# Fitting an antibody to the charged surface of ribosomal protein bS6

A surface rich in charged side chains poses a chemical problem: a binder must replace the water around them with suitable partners while finding nonpolar surface to pack against. The site on small ribosomal subunit protein bS6 from Myxococcia combined a highly charged helical face, a hydrophobic patch on a strand, and loops carrying acidic residues. The binder was an antibody Fv.

Target sequence: MNLREYETLYILKPDLPDDQVAKLNERLTGVLGREGARILRLDVWGRKKLAYEVRKNPKGLYVHLSYLSQPQVVAEFERNLRVIESVIKYQTIRIADNVDVEERLRRQEAEDRLRAAEEARRAAEGPKVTESISETSEDNPREARSQKTSDSEAGEGRKDEAEFEGRKED

Starting design: VH: QVQLKESGPGLVAPSQSLSITCTVSGFSLTAYGTSWIRQPPGKGLEWLGVIWSLGSTAYNSAFLSRLSISKDNSKSQVFLKMNSLQTDDTAIYYCVRDDFFTMDVWGAGTTVTVSS VL: DVLMTQTPLSLPVSLGDQASISCRSSQSLLDFDGISLLEWYLQKPGQSPQLLIYKASNRASGVPDRFSGSGSGTDFTLKINRVEAEDLGLYYCFQNLRTPYTFGGGTKLEIK

Backbone model:
């Protein structure tokens, strides 16, 4: 069976309690699942400053959702986003057409296992403290904004950082 | 036809662990959450916890340290584990389909008796 | 935790009577979208609970229109217009706004 791959970024009111965020995400992923979509991954990216206020909110809680579906499911999903007051903005992009569902799901599961194994390794090691070889003063919080593991390069801002420009449609 | 069926041990000794399997049919665990509810003999209903469609969980704080809910989507099974059972954990245990707003379809329940 | 208080604990009726059950929560049950996350369940003798009402006033599929729910925020009522024999049993209110989700203590609807 072949579907299309989509990503939806939606922004929630920043003051939503975590348990309401969890329930809202369940409501939304449930809409997709009941319409025949297959969820790849849901990530809560966190509260970020918006480029401009949206519905009087200078910040928003960003949620990124990746899924496989037919195009008409996206329309129904976005209808649900439009009517939820706590969703202040959303945007959907199509990533790929004609996706082999089972192969894509297997790939996602492999990626998820790899991520979980890496997290388990880091938790088992405990915090890495490079106390005796630090060349930078520790009276200053580490400026090197915690690069990802293997490539510790102090990066630019992420290309998707705060550059959400979609609008909630009426 | 939507169904949930609990399968548990029946009798458990105090201090031991409880494991109950909920087998579902007629719906996907990737589209619905599953809640666990118990009812001690002659008493009311008590919510234990939920596992949502993507695997996140929430637990009743009274049981947080001794409850674990997990699932296997491919087998259509949800698992409840409860450690350190005492006699007041004797109850009927239900698994229930949860669609965010409602717990709309209940299993028949399985009775667990904690007795030495 | 949200405390759910039901009254009365026991409600004896004759068939055909109107019955009214009250549920009060210790905190507002309104979510950020203004929906009261309050449900009513019936447990008939020897059976699992069944959903009657969700979002305070919506009847679940297959529930007769003699059942109605009302209220918002902290005060809720379930009414049964004309009680029938199959309505007898235990009634529970339930909130699912804030974890831990909590039931009321129950109301037994029984024949006088």
């Amino acid at each position: 069976m072949n579907l299309r791959e989509y990503e939806t970024l939606y922004i929630l009111k920043p003051d939503l309690p975590d348990d309401q965020v969890a329930k809202l995400n369940e409501r939304l992923t449930g809409v997709l699942g009941r319409e025949g979509a297959r969820i790849l991954r849901l990530d809560v990216w966190g509260r970020k400053k918006l480029a401009y206020e949206v519905r009087k909110n200078p910040k928003g809680l960003y949620v990124h959702l990746s899924y496989l579906s037919q195009p008409q499911v996206v329309a129904e999903f976005e209808r649900n986003l439009r009517v939820i007051e706590s969703v202040i903005k959303y945007q959907t992009i199509r990533i790929a057409d004609n996706v082999d569902v089972e192969e894509r799901l297997r790939r996602q599961e492999a990626e998820d296992r790899l991520r979980a194994a890496e997290e388990a390794r880091r938790a088992a090691e405990g915090p890495k403290v490079t106390e005796s070889i630090s060349e930078t003063s520790e009276d200053n919080p580490r400026e090197a904004r915690s690069q990802k593991t293997s490539d510790s390069e102090a990066g630019e801002g992420r290309k998707d950082e705060a550059e959400f420009e979609g609008r909630k449609e009426d | 036809q939507v169904q949930l069926k609990e399968s548990g041990p029946g009798l458990v000794a105090p201090s031991q662990s409880l494991s109950i399997t909920c087998t579902v049919s007629g719906f996907s665990l990737t589209a619905y959450g599953t809640s666990w509810i118990r009812q001690p003999p002659g008493k009311g209903l008590e919510w234990l916890g939920v596992i949502w469609s993507l695997g996140s969980t929430a637990y009743n704080s009274a049981f947080l340290s001794r409850l674990s809910i997990s699932k296997d989507n491919s087998k259509s099974q949800v698992f409840l584990k409860m450690n350190s059972l005492q006699t007041d954990d004797t109850a009927i245990y239900y698994c229930v389909r949860d669609d965010f707003f409602t717990m709309d379809v209940w299993g028949a329940g399985t009775t667990v008796t904690v007795s030495s | 935790d949200v405390l759910m208080t039901q009254t009365p604990l026991s409600l004896p009726v004759s068939l055909g009577d109107q019955a009214s059950i009250s549920c009060r929560s210790s905190q507002s049950l309104l979510d950020f979208d203004g929906i009261s996350l309050l449900e009513w369940y019936l447990q008939k003798p020897g059976q699992s609970p069944q959903l009657l009402i969700y979002k305070a006033s919506n009847r679940a599929s297959g529930v007769p229109d003699r059942f109605s729910g009302s209220g918002s925020g902290t005060d809720f009522t379930l009414k049964i217009n004309r009680v029938e024999a199959e309505d007898l049993g235990l009634y529970y209110c339930f909130q699912n706004l804030r974890t831990p989700y909590t039931f009321g203590g129950g109301t037994k609807l029984e024949i006088k």

All structures and binding effects described here were computed, so each is a prediction rather than a measurement. Residues are numbered sequentially along each chain, not by an antibody numbering scheme.

In the starting model, the heavy chain met target Lys23, Glu26, Arg27, Arg34 and the hydrophobic patch. The light chain covered the stretch from target Asp15 to Lys23 and the loop bearing Glu85 and Ser86.

## Round 1: heavy-chain G33A/light-chain D33N

The predicted interaction with the target suffered badly in the G33A/D33N variant. Heavy-chain Gly33 in CDR-H1 had grazed target Glu26, while light-chain Asp33 in CDR-L1 had hydrogen-bonded to the backbone of target Glu85 and Ser86. The variant had no reliable pose, and neither mutation could be singled out.

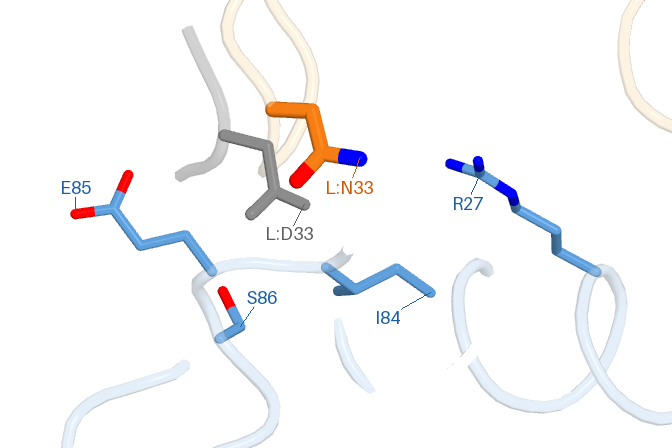
Light-chain D33N near target Arg27, Ile84, Glu85 and Ser86, with the old side chain gray, the new one orange and the target's residues blue. In every panel, a dashed line is a polar contact in that particular model; the text goes by what most predictions agree on, which may be fewer bonds.

## Round 2: heavy-chain W52F/L54K

W52F/L54K modified CDR-H2, and predicted affinity fell sharply. Heavy-chain Trp52 had packed against target Glu26, and Leu54 against target Thr29, Ile39 and Leu42. No dependable pose emerged. A smaller ring may have covered too little, or lysine's charge may have suited the hydrophobic patch poorly.

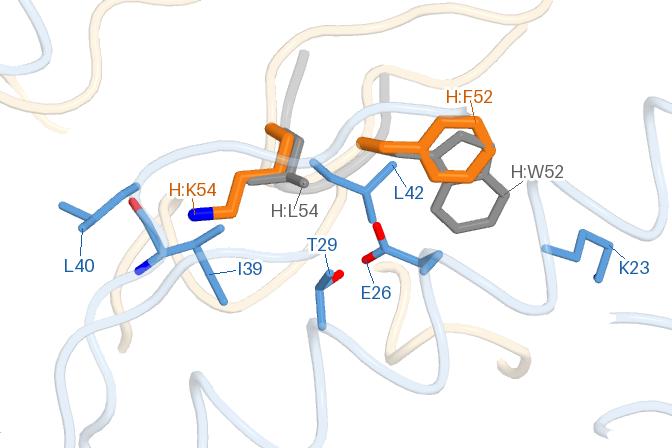
Heavy-chain W52F/L54K, laid onto the earlier pose, near target Lys23, Glu26, Thr29, Ile39 and Leu42.

## Round 3: heavy-chain L54G/light-chain D33Q

The next change was L54G/D33Q, and the outcome was a steep decline in predicted binding. Glycine removed the side chain that had covered the target's hydrophobic patch, while glutamine replaced the carboxylate at the target's Glu85 loop. Either could explain why the variant could not be placed with confidence.

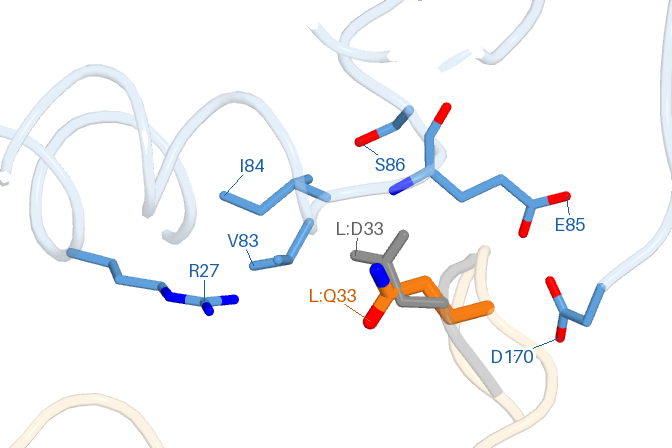
Light-chain D33Q near target Arg27, Ile84, Glu85 and Ser86.

## Round 4: light-chain D33N

The D33N variant showed far poorer predicted binding, with no reliable pose. Light-chain Asp33 lay near the like charge of target Glu85, a repulsion that neutral asparagine would relieve. However, a carboxylate accepts hydrogen bonds more strongly than an amide, and its hold on the target backbone may have mattered more.

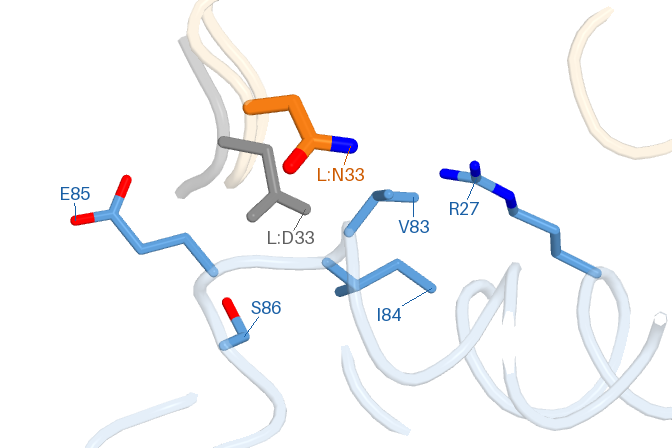
Light-chain D33N near target Arg27, Val83, Ile84, Glu85 and Ser86.

## Round 5: light-chain D33G

The modelled interaction suffered heavily with D33G, and the pose was again uncertain. Glycine had no side chain to reach the backbone of target Glu85 and Ser86, and may also have loosened CDR-L1.

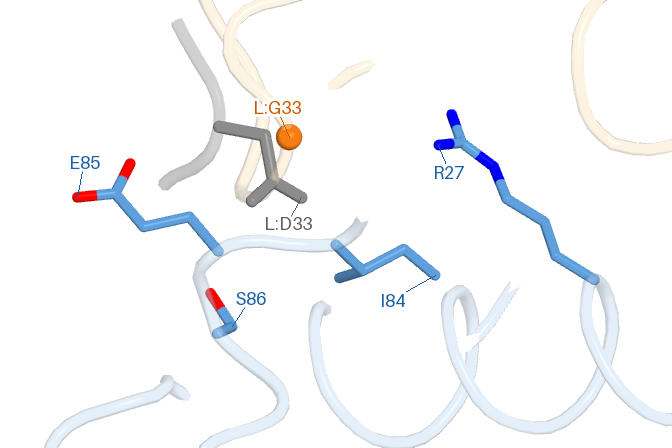
Light-chain D33G near target Arg27, Ile84, Glu85 and Ser86.

## Round 6: light-chain D33P

With D33P, expected affinity dropped far below that of the starting design, and no trustworthy pose was found. Proline stiffens a loop, but its ring could not replace aspartate's hydrogen bonds to the target backbone.

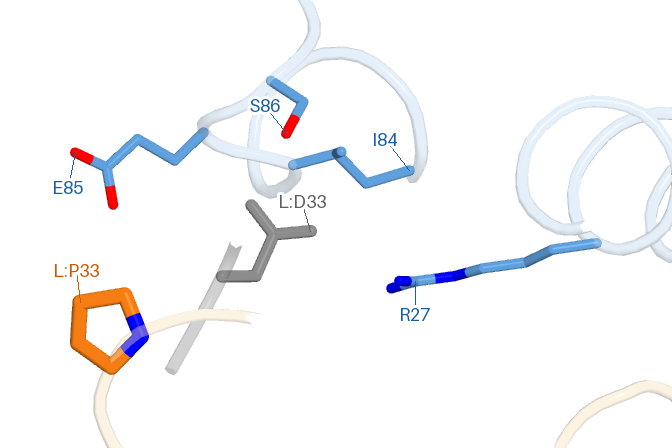
Light-chain D33P, laid onto the earlier pose, near target Arg27, Ile84, Glu85 and Ser86.

## Round 7: heavy-chain L54R/light-chain N96Q

The binder received L54R/N96Q, and the result was a large decline in predicted binding, without a reliable pose. Arginine put a charge where leucine had met the target's hydrophobic patch. Glutamine lengthened light-chain Asn96 in CDR-L3, which had made a backbone hydrogen bond with target Lys23. Their effects could not be separated.

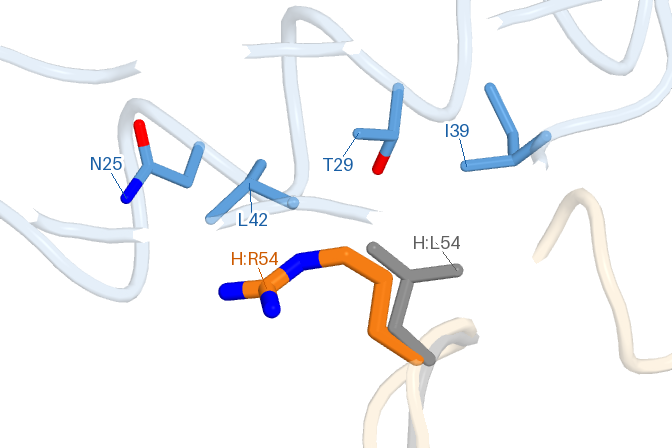
Heavy-chain L54R, laid onto the earlier pose, near target Asn25, Thr29, Ile39 and Leu42.

## Round 8: heavy-chain T30F

The T30F variant showed better predicted binding. Heavy-chain Thr30 in CDR-H1 had made no lasting contact, whereas phenylalanine just reached target Arg38, and the pose shifted. Aromatic rings can lie favorably against arginine, although so light a touch may not explain the whole gain. This became the best design so far.

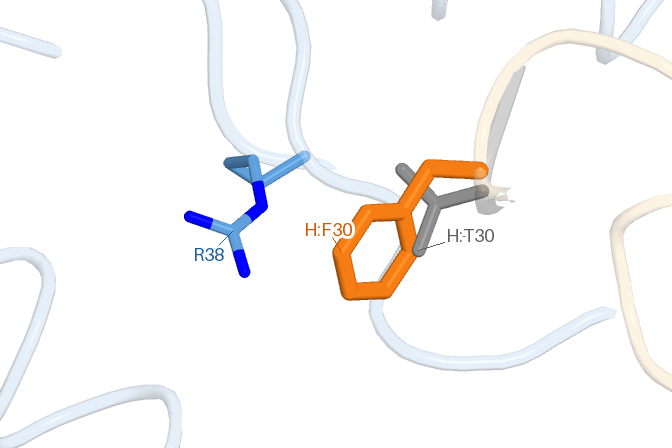
Heavy-chain T30F near target Arg38.

## Round 9: light-chain F32Y/Y101L

The predicted interaction suffered greatly in the F32Y/Y101L variant, relative to the T30F design. Light-chain Phe32 had packed against target Asp15, Leu16 and Pro17 and made a backbone hydrogen bond with Gln20; in a shifted pose, tyrosine kept only Leu16. Light-chain Leu101 lost its predecessor's faint contact with target Lys23. Thinner packing may explain the loss, but neither mutation was isolated.

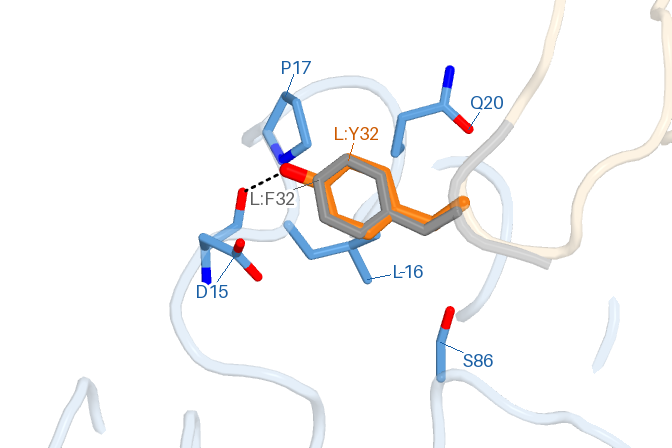
Light-chain F32Y near target Asp15, Leu16, Pro17, Gln20 and Ser86.

## Round 10: light-chain D33Q

D33Q was made alone on the T30F design, and computed affinity plunged, leaving no dependable pose. Light-chain Asp33 had by now added packing against target Glu85 and a further hydrogen bond to Ser86. Like the earlier replacements, glutamine lacked the short, charged side chain that this loop appeared to need.

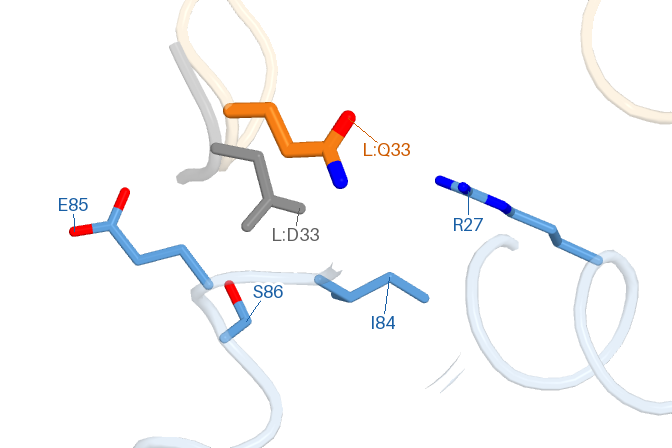
Light-chain D33Q near target Arg27, Ile84, Glu85 and Ser86.

## Round 11: heavy-chain Y32I/light-chain T99S

The change to Y32I/T99S brought a large decline in predicted binding. Heavy-chain Tyr32 had packed against target Arg34, whereas isoleucine only brushed Glu26. Light-chain Ser99 kept the backbone hydrogen bond with target Asp19 and added packing there. The pose shifted, and heavy-chain Phe100 lost its backbone hydrogen bond with target Lys23, so the damage may have extended beyond the mutated positions.

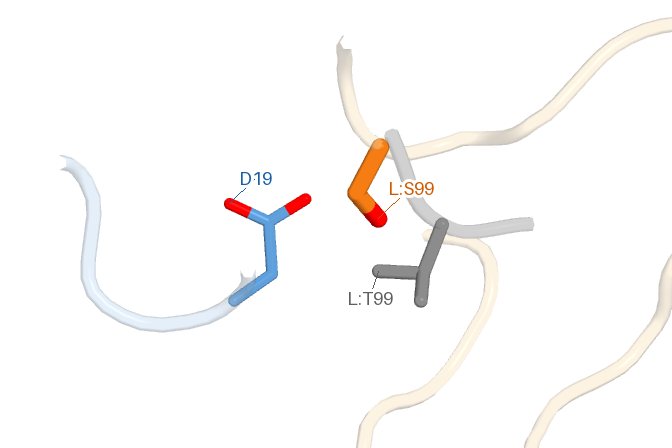
Light-chain T99S near target Asp19.

## Round 12: heavy-chain F100G/light-chain F32Y

The F100G/F32Y variant showed better predicted binding and became the best design so far, retaining T30F. Heavy-chain Phe100 in CDR-H3 had engaged target Lys23 and Arg27, which glycine only skimmed. As the pose shifted, heavy-chain Trp52 gained packing against Lys23. Light-chain Tyr32 packed against target Lys13, Asp15 and Leu16 and hydrogen-bonded to Asp15.

Removing the bulky ring perhaps let the binder settle differently. Since F32Y had also appeared in round 9, its value probably depended on its companion mutation.

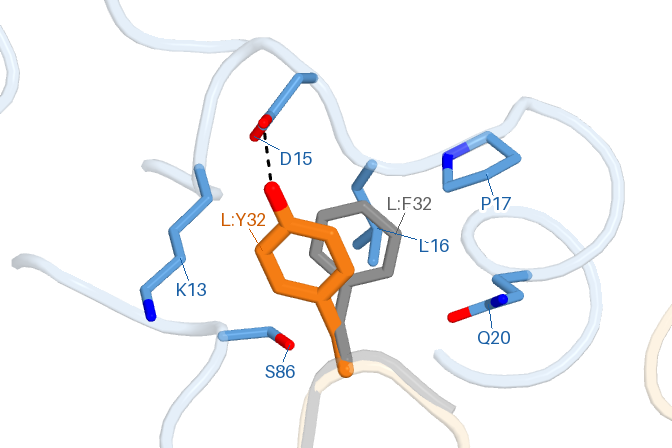
Light-chain F32Y near target Lys13, Asp15, Leu16, Pro17, Gln20 and Ser86.

## Round 13: light-chain Y32R/R98K

The predicted interaction was essentially unaffected by Y32R/R98K, and the pair was not kept. Light-chain Arg32 replaced tyrosine's hydrogen bond to target Asp15 with a salt bridge. Light-chain Arg98 had packed against target Pro17, while lysine only grazed Asp19. Light-chain Asp33 traded its bonds to the target backbone for a salt bridge with Lys13. Gains and losses apparently balanced.

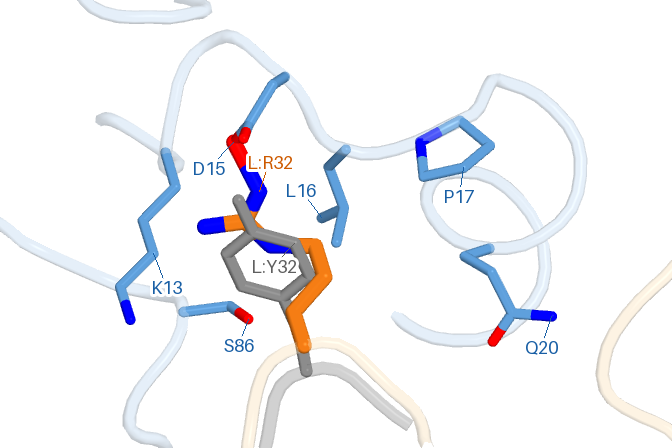
Light-chain Y32R near target Lys13, Asp15, Leu16, Pro17, Gln20 and Ser86.

## Round 14: heavy-chain W52L/S53K

Under W52L/S53K, predicted affinity fell sharply. Heavy-chain Leu52 kept tryptophan's packing against target Glu26 but lost Lys23. Heavy-chain Ser53 had hydrogen-bonded to Glu26; lysine formed a salt bridge with it and also bonded to target Thr29. Yet the pose shifted, and the hydrogen bonds from heavy-chain Gly33 to Glu26 and from light-chain Tyr32 to target Asp15 disappeared. An exposed salt bridge was probably poor compensation.

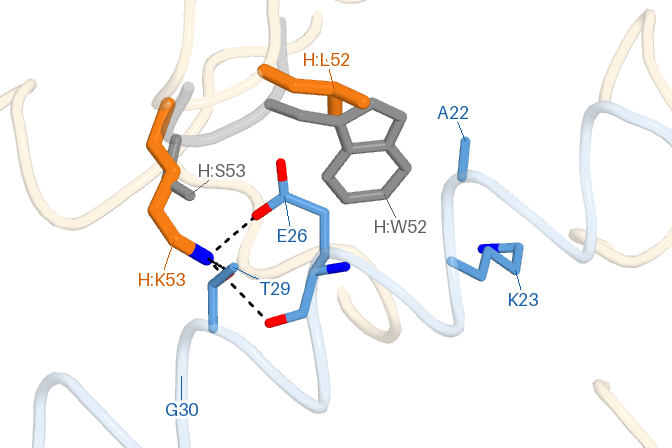
Heavy-chain W52L/S53K near target Ala22, Lys23, Glu26, Thr29 and Gly30.

## Round 15: heavy-chain Y32T/light-chain R98H

Introducing Y32T/R98H left predicted binding about the same, and neither mutation was carried forward. Heavy-chain Thr32 gave up packing against target Arg34 for a faint touch on Glu26, and light-chain His98 lost target Pro17. New hydrogen bonds from light-chain Leu97 to target Gln20 and Tyr101 to target Asp19 may have offset these and other losses. Losing the Arg34 packing was therefore unlikely to explain round 11 by itself.

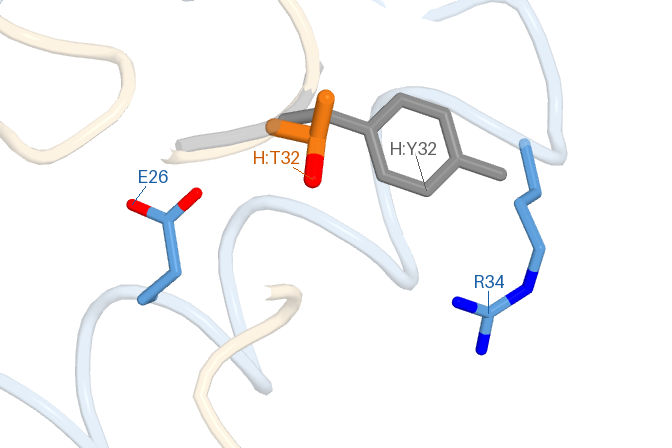
Heavy-chain Y32T near target Glu26 and Arg34.

## Round 16: heavy-chain A31G/light-chain S36N

The A31G/S36N variant showed better predicted binding and was kept. Heavy-chain Ala31 had packed against target Gly33, whereas glycine made a backbone hydrogen bond with target Arg34. Light-chain position 36 had no lasting target contact before or after. Elsewhere, heavy-chain Gly100 gained a backbone hydrogen bond with target Arg27, and light-chain Arg98 a salt bridge with target Asp19. Glycine may have allowed a closer approach, but an indirect contribution from S36N remained possible.

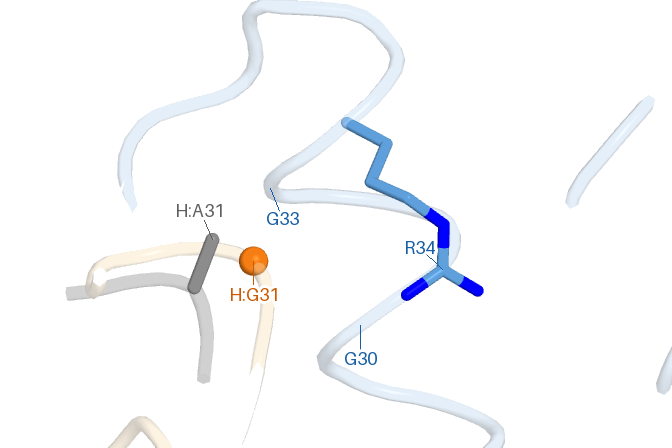
Heavy-chain A31G near target Gly30, Gly33 and Arg34.

## The resulting design

The best design overall carried heavy-chain T30F/A31G/F100G and light-chain F32Y/S36N. It was predicted to bind far better than the starting design, with a confidently modelled interface.

Final design: VH: QVQLKESGPGLVAPSQSLSITCTVSGFSLFGYGTSWIRQPPGKGLEWLGVIWSLGSTAYNSAFLSRLSISKDNSKSQVFLKMNSLQTDDTAIYYCVRDDGFTMDVWGAGTTVTVSS VL: DVLMTQTPLSLPVSLGDQASISCRSSQSLLDYDGINLLEWYLQKPGQSPQLLIYKASNRASGVPDRFSGSGSGTDFTLKINRVEAEDLGLYYCFQNLRTPYTFGGGTKLEIK

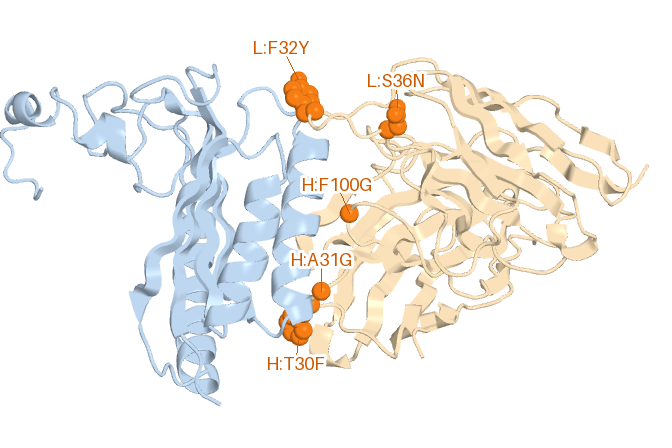
The whole final complex, with the target pale blue, the binder pale orange and the side chains that differ from the start as orange spheres.

## What this target wants from a binder

The predictions most clearly favored aspartate at light-chain position 33, facing target Glu85 and Ser86 despite the nearby like charge. Asparagine, glutamine, glycine and proline each undid the modelled pose. The other mutation with isolated evidence was heavy-chain T30F, which placed an aromatic ring by target Arg38.

On evidence from paired mutations, the models favored heavy-chain Trp52 and Ser53 around target Glu26, hydrophobic Leu54 on the strand patch, and glycines at 31 and 100, whose backbones approached target Arg34 and Arg27. In the light chain, they favored tyrosine, or possibly arginine, at position 32 beside target Asp15, with CDR-L3 meeting Asp19, Gln20 and Lys23.

The predictions argued against replacing light-chain Asp33, shrinking heavy-chain Trp52, putting a positive charge or glycine at heavy-chain 54, and trading established packing and hydrogen bonds for a new salt bridge.